# Nanobody substitutions against toxin YoeB

The target was toxin YoeB: MSERKLAWTDEAWKDYIYWQSQDKKTLKRINKLIKETKSLPFEGIGKPEPLKENLSGFWSRRIDDTNRLVYAVDDDYLTIISCRYHYQL

The starting nanobody, numbered sequentially along its chain, was: EVQLLESGGGEVQPGGSLRLSCAASGFTRPPKIMSWYRQAPGKQREWVSVIQSGGIPHYAESVKGRFTISRDNAKNTLYLQMSSLRAEDTAVYYCAKRKPGFADGDGLYWGQGTLVTVKP

The two are predicted to dock like this:
């Protein structure tokens, strides 16, 4: 069983640092989502869904009413694209 | 060079069945995660199904129960068995593989596609 490496875009890392200083509950939720996504990238908590149109090929999980974890999965990496705000098409 | 070649499309009656194939070549390692997408005329491409390492499949809600994704690792071939076809399934179907990292564009390899037409 191979394990995907975790990668971050610069924007995703800025979002993560924001939560670290602003809201520890949201950070904890994001950590839980990332942990599950590494092993179950297309199912589980946060209602994972594929994104459409210009975001086709990316996936989203729900952090809360306002915020989404947007990510991509390939054979070797789970890449966090953003983890603040709602994506726009 | 990476190539994905879809085949098996055609015209079919509502309620009918088709099996799509995708031959994959040119990858430095065997692909683990592969997907099907489709694009209806005048619409944006949408995800249909994905299969992971170990053969675990997932489906868009609109095709769940009607389509089955599978793969033959020895032949490097991805399949989509489609049944109970409806007019709304008419589209060009693409197999796809996500490029590693942050590639330009949509970040996917995909082929030229194979047309599925479900007659009204």
């Amino acid at each position: 069983m191979s394990e995907r490496k975790l990668a971050w875009t610069d924007e995703a890392w800025k979002d993560y640092i924001y939560w670290q200083s602003q809201d520890k509950k949201t950070l904890k939720r994001i950590n839980k989502l990332i942990k599950e996504t590494k092993s179950l990238p297309f199912e589980g908590i946060g209602k994972p869904e594929p994104l459409k149109e210009n975001l086709s090929g990316f996936w989203s999980r729900r952090i809360d009413d306002t915020n989404r974890l947007v990510y991509a999965v390939d054979d070797d990496y789970l890449t966090i694209i953003s983890c603040r705000y709602h994506y726009q098409l | 060079e990476v190539q994905l070649l879809e085949s098996g499309g055609g015209e079919v009656q509502p309620g009918g069945s088709l099996r799509l194939s995708c031959a994959a070549s040119g990858f430095t390692r065997p692909p683990k995660i592969m997907s099907w997408y489709r694009q209806a005329p005048g619409k944006q491409r949408e995800w249909v199904s994905v299969i992971q390492s170990g053969g675990i499949p997932h489906y868009a809600e609109s095709v769940k129960g009607r389509f089955t994704i599978s793969r033959d690792n020895a032949k490097n071939t991805l399949y989509l068995q489609m049944s109970s076809l409806r007019a709304e399934d008419t589209a060009v179907y693409y197999c796809a593989k996500r490029k590693p990292g942050f590639a330009d564009g949509d970040g996917l390899y995909w082929g030229q596609g194979t047309l599925v037409t479900v007659k009204p």

All structures and effects described here are computed predictions, untested in the laboratory.

## CDR1, CDR2 and the base of CDR3

The first mutant combined R29K in the nanobody's CDR1 with K99D in CDR3 and was predicted to bind far more weakly than the start. R29 had formed a salt bridge with target D76, while K99 had only grazed target D74. The mutant could not be placed reliably on YoeB. A disturbed salt bridge or an added acid beside D74 could have been responsible. The start remained the reference, the best design so far and the basis for the next mutant.

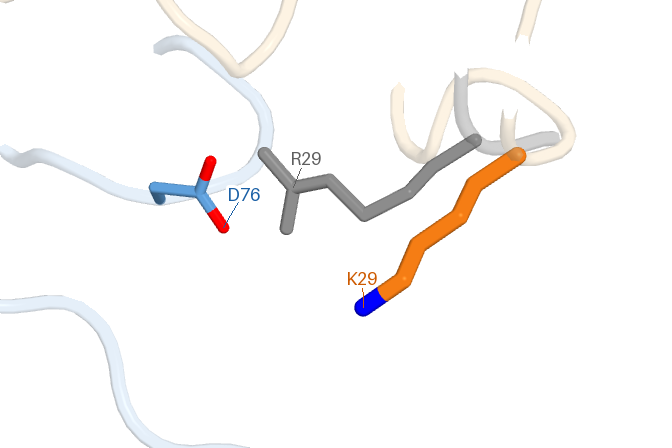
R29K overlaid on the reference pose near target D76, with the old side chain gray, the new one orange and target residues blue. In every panel, a dashed line is a polar contact in that particular model; the text goes by what most predictions agree on, which may be fewer bonds.

G55K, in CDR2, raised the predicted affinity. The glycine had made no consistent contact, whereas the lysine just reached target S39 and L40. Nearby, binder Q52 traded its packing on target F42 for a hydrogen bond to target R4, so the benefit may have been partly indirect. This mutant became the reference.

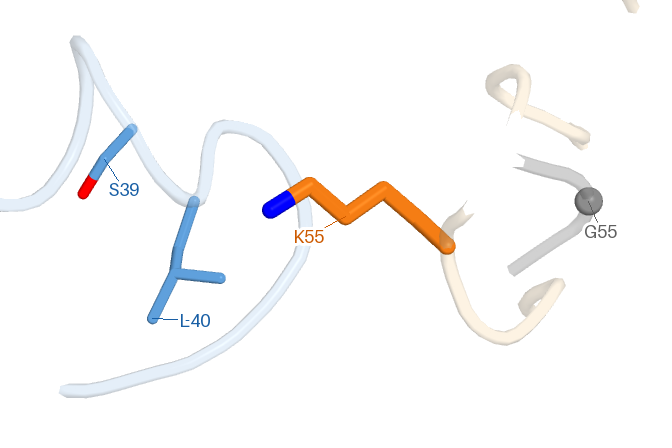
G55K near target S39 and L40, with the previous binder overlaid on the new pose.

With H58V, also in CDR2, predicted affinity was far lower. The histidine had rested against target F42 and E43, and no dependable binding geometry emerged with valine. A short, branched side chain probably could not reproduce the ring's fit.

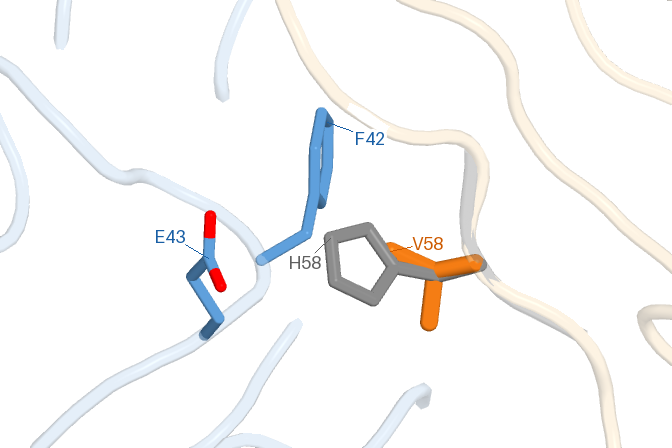
H58V overlaid on the reference pose beside target F42 and E43.

Pairing K32L in CDR1 with K99R in CDR3 gave much weaker predicted binding. K32 had packed against target D75 and hydrogen-bonded to it through its backbone, while K99 had brushed target D74. Leucine removed a positive charge beside these acids, a plausible cost, but the mutant's position was uncertain and neither substitution was tried alone.

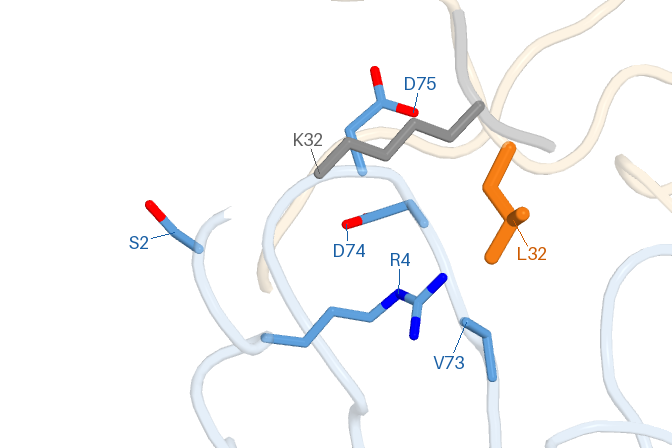
K32L with target R4, V73, D74 and D75.

The CDR2 mutant Q52Y was predicted to bind far more weakly. In the reference, Q52 hydrogen-bonded to target R4, and with tyrosine there was no convincing complex. The bulky ring may have been hard to accommodate where a slimmer polar side chain had met the arginine.

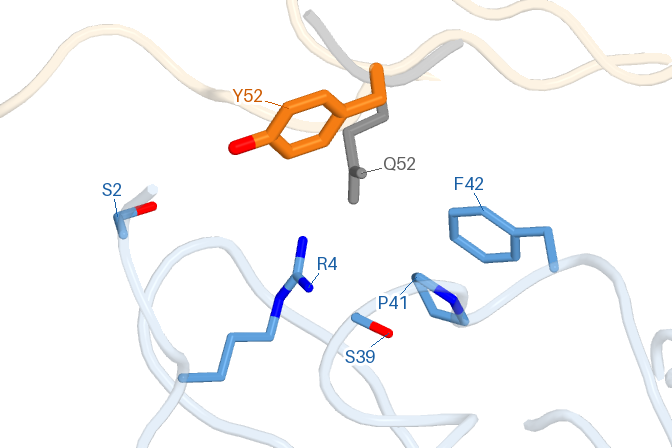
Q52Y overlaid on the reference pose near target R4, S39, P41 and F42.

## CDR3 position 98 and its neighbor

R98M left predicted affinity about the same, and the reference was kept. The arginine had hydrogen-bonded to the backbone of target G57 and lain against target F58, A72 and D74. Methionine gave up that bond but packed on G57, F58 and D74, while binder L108 gained contact with target S56 and G57. The added packing may have offset the loss.

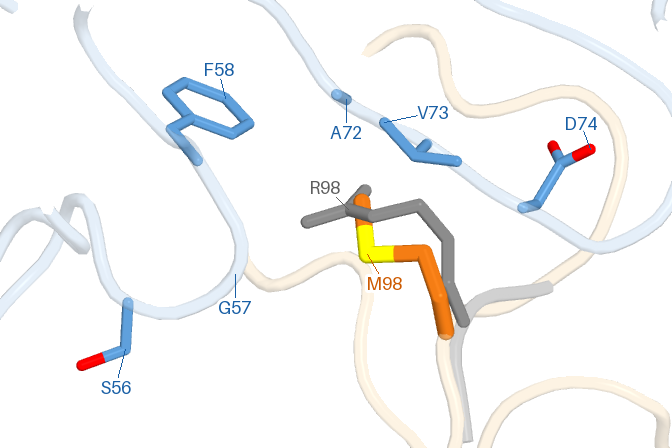
R98M among target G57, F58, A72 and D74.

Predicted binding was much weaker for R98K. Lysine preserved the charge, yet the mutant had no reliable placement to compare with arginine's bond to target G57 and its surrounding packing. Positive charge alone was apparently insufficient, though the contacts did not explain why lysine fared so much worse than methionine.

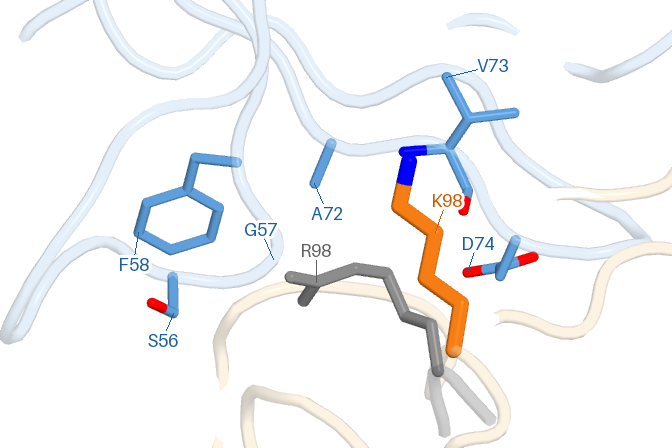
R98K overlaid on the reference pose near target G57, F58, A72 and D74.

R98N was predicted to bind about as tightly as the reference and was not carried forward. Asparagine hydrogen-bonded to the backbone of target V73 in place of G57 and still touched target D74. Binder L108 gained packing on target S56 and G57, and binder W110 on S56. Again, other residues seemed to compensate for the missing arginine.

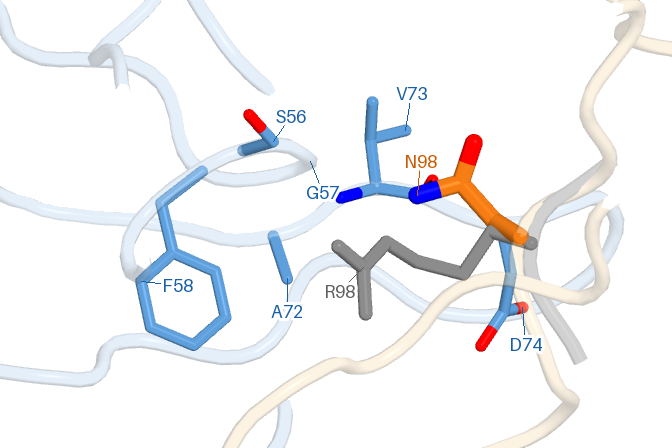
R98N with target S56, G57, V73 and D74.

Combining K97D with R98M lowered predicted affinity sharply. K97 had formed a salt bridge with target D75, and the double mutant lacked a credible binding mode. Since R98M alone had made little difference, K97D was the likely cause: it replaced an attractive pair of charges with two acids that would repel each other.

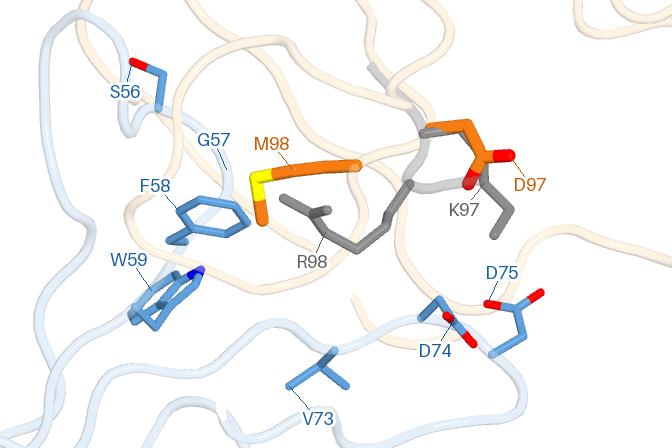
K97D and R98M overlaid on the reference pose near target G57, F58, D74 and D75.

## CDR2 against target F42 and E43

H58L was predicted to bind far more weakly. Histidine's packing on target F42 and E43 gave way to an uncertain complex, as it had with valine. Two aliphatic replacements with the same outcome suggested that this site needed the flat ring, its polarity or both.

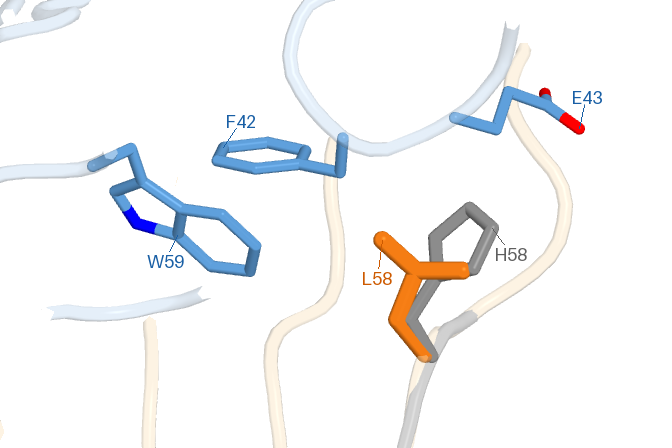
H58L overlaid on the reference pose beside target F42, E43 and W59.

## CDR3 and CDR1 around the acidic loop

F102S, in CDR3, was predicted to bind far more tightly and became the reference, with G55K retained. Phenylalanine had packed on target T9, T79 and I81, whereas serine only skimmed target A72, D74 and T79. These lighter contacts did not explain the gain. Possibly a small polar residue let CDR3 settle more comfortably beside the target's acidic loop, D74 to D76.

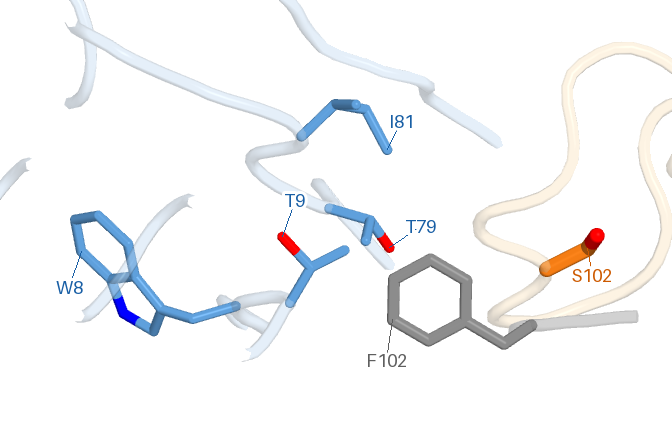
F102S with target W8, T9, T79 and I81.

Predicted affinity fell steeply with P100G in CDR3. Proline had lightly touched target D74, D76 and Y77, and glycine kept only the touch on D74. The nanobody also shifted, losing the packing of its Q52 on target P41 and its K55 on target L40. Proline's rigidity may have held the loop in a shape that positioned the whole binder.

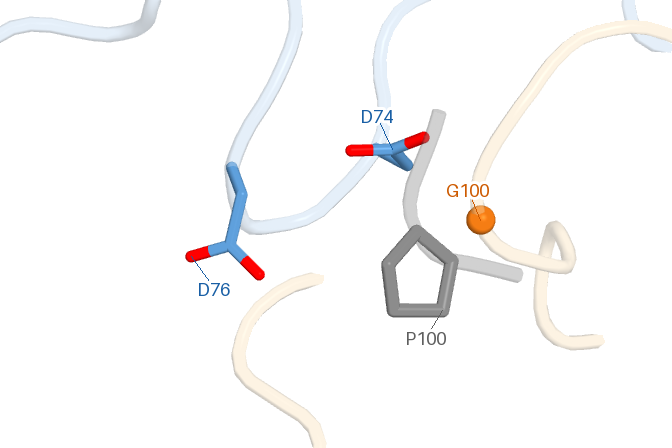
P100G beside target D74 and D76.

In CDR1, P31H led to much weaker predicted binding. The proline had made only glancing contact with target D75, and the mutant could not be positioned with confidence. So small a contact hardly explained the loss, which may instead have reflected altered loop shape or histidine's bulk.

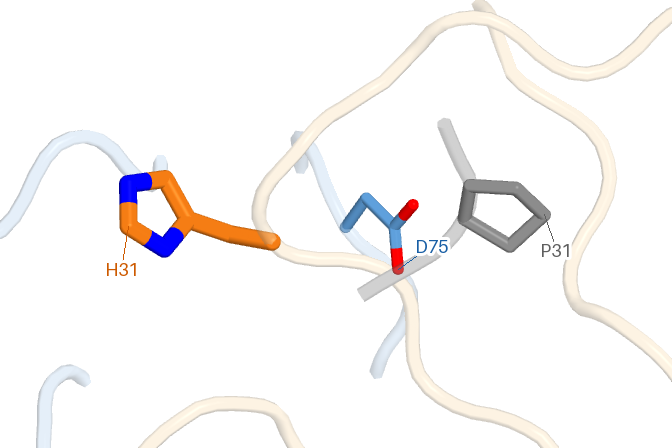
P31H overlaid on the reference pose near target D75.

Back in CDR3, R98Y had far lower predicted affinity. Tyrosine packed on target G57, V73 and D74 but lacked arginine's hydrogen bond to G57. Binder L108 gained contact with G57, while binder Q52 and K55 lost their packing on target P41 and L40. Methionine had done without the same bond in the earlier reference, so the rigid ring's bulk and the loosened CDR2 contacts seemed likelier causes.

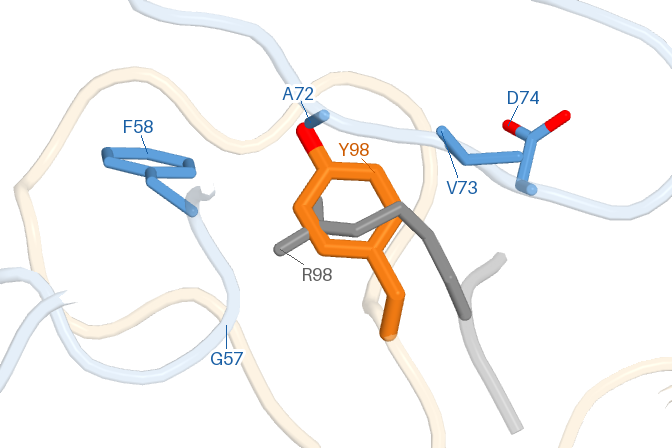
R98Y among target G57, F58, A72, V73 and D74.

The mutant carrying I33K in CDR1 and S102I in CDR3 was predicted to bind much more weakly. I33 had packed on target F42 and D74 and made a backbone hydrogen bond to target D75, while S102 had made only light contacts. No trustworthy complex emerged. Either a charge against F42 or renewed hydrophobic bulk at binder position 102 could have been to blame.

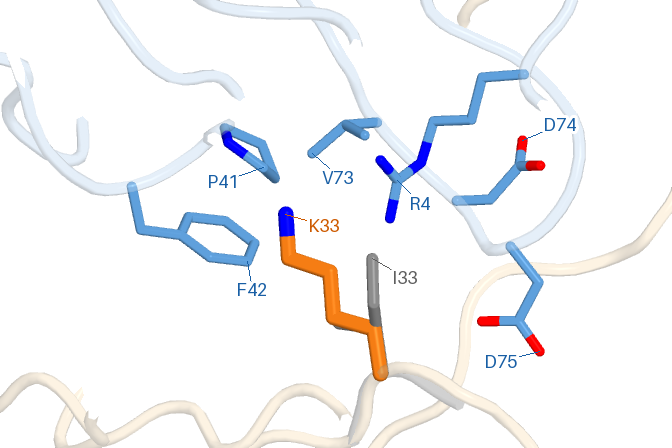
I33K overlaid on the reference pose near target R4, F42, D74 and D75.

## CDR2 and the middle of CDR3

Together, Q52E in CDR2 and G105P in CDR3 gave higher predicted affinity, and both entered the reference. Glutamate turned the hydrogen bond with target R4 into a salt bridge. Where glycine had brushed target S56, G57 and F58, proline packed on the hydrophobic target residues L55, F58 and L89. Binder K55 also gained a hydrogen bond to the backbone of target S39, although it came close to the like charge of R4. Charge pairing, added packing and a stiffer loop could all have helped, but the two substitutions' contributions could not be separated.

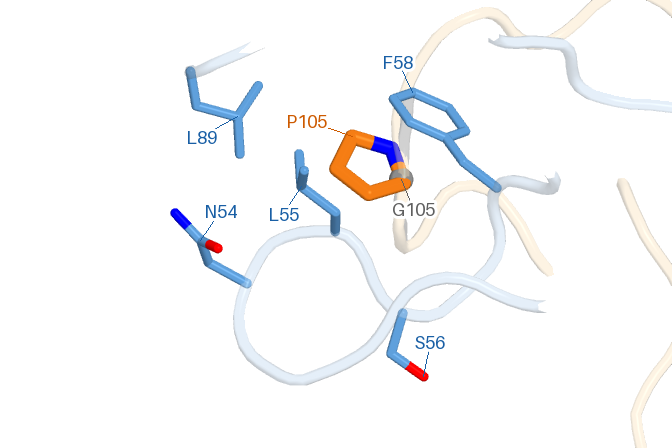
G105P with target L55, S56, F58 and L89.

V50W in CDR2 together with G101H in CDR3 made predicted binding far weaker. Tryptophan kept valine's contact with target F42 and added target W59. Histidine kept glycine's backbone hydrogen bond to target D74 and added packing on target Y77. Elsewhere, however, binder I33, K55 and P105 lost their packing on target D74, L40 and L89, respectively. One or both larger side chains may have propped the surfaces apart.

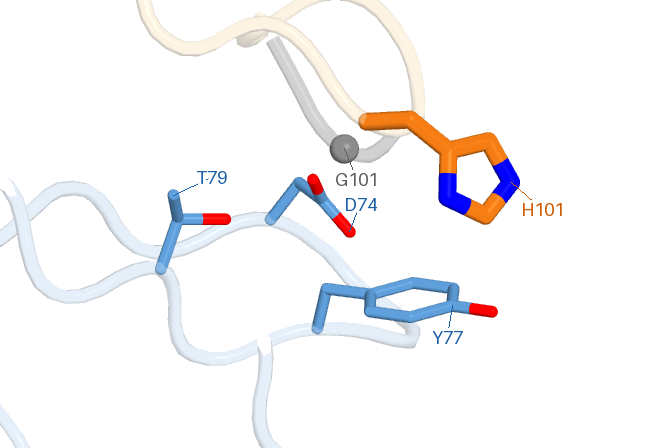
G101H beside target D74, Y77 and T79.

## The whole interface

The best design carried Q52E, G55K, F102S and G105P and was predicted to bind far more tightly than the start, with a confidently modelled interface.

Its sequence was: EVQLLESGGGEVQPGGSLRLSCAASGFTRPPKIMSWYRQAPGKQREWVSVIESGKIPHYAESVKGRFTISRDNAKNTLYLQMSSLRAEDTAVYYCAKRKPGSADPDGLYWGQGTLVTVKP

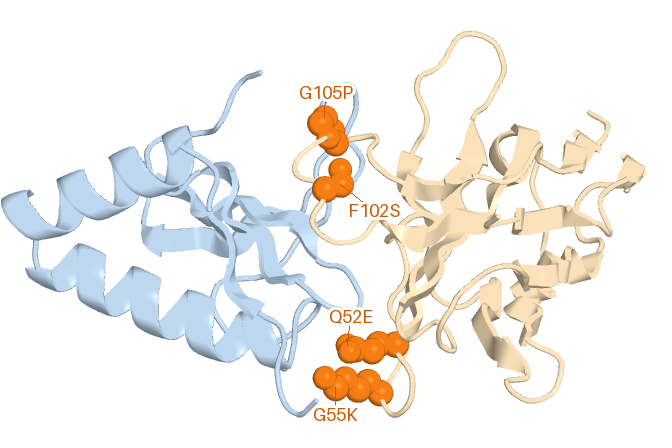
The final complex, with YoeB pale blue, the nanobody pale orange and side chains that differ from the start shown as orange spheres.

The predictions favored a binder that engaged both YoeB's acidic loop and the patch around its F42. At the loop, that meant a positive K97 paired with target D75, supported by backbone hydrogen bonds from binder K32, I33 and G101. At F42, it meant the compact hydrophobic side chains of binder I33 and V50, plus histidine at 58. Framework residues Q44, R45 and W47 added contacts but were never varied.

Around that core, the favored binder had lysine at 55, a small polar residue at 102 and, as a pair, an acid at 52 facing target R4 and proline at 105 against target L55, F58 and L89. Position 98 accepted arginine, methionine or asparagine, but not lysine or tyrosine. The predictions argued against reversing the charge at 97, using aliphatic residues at 58, replacing the prolines at 31 and 100, or placing large rings at 52, at 102, or at 50 and 101 together.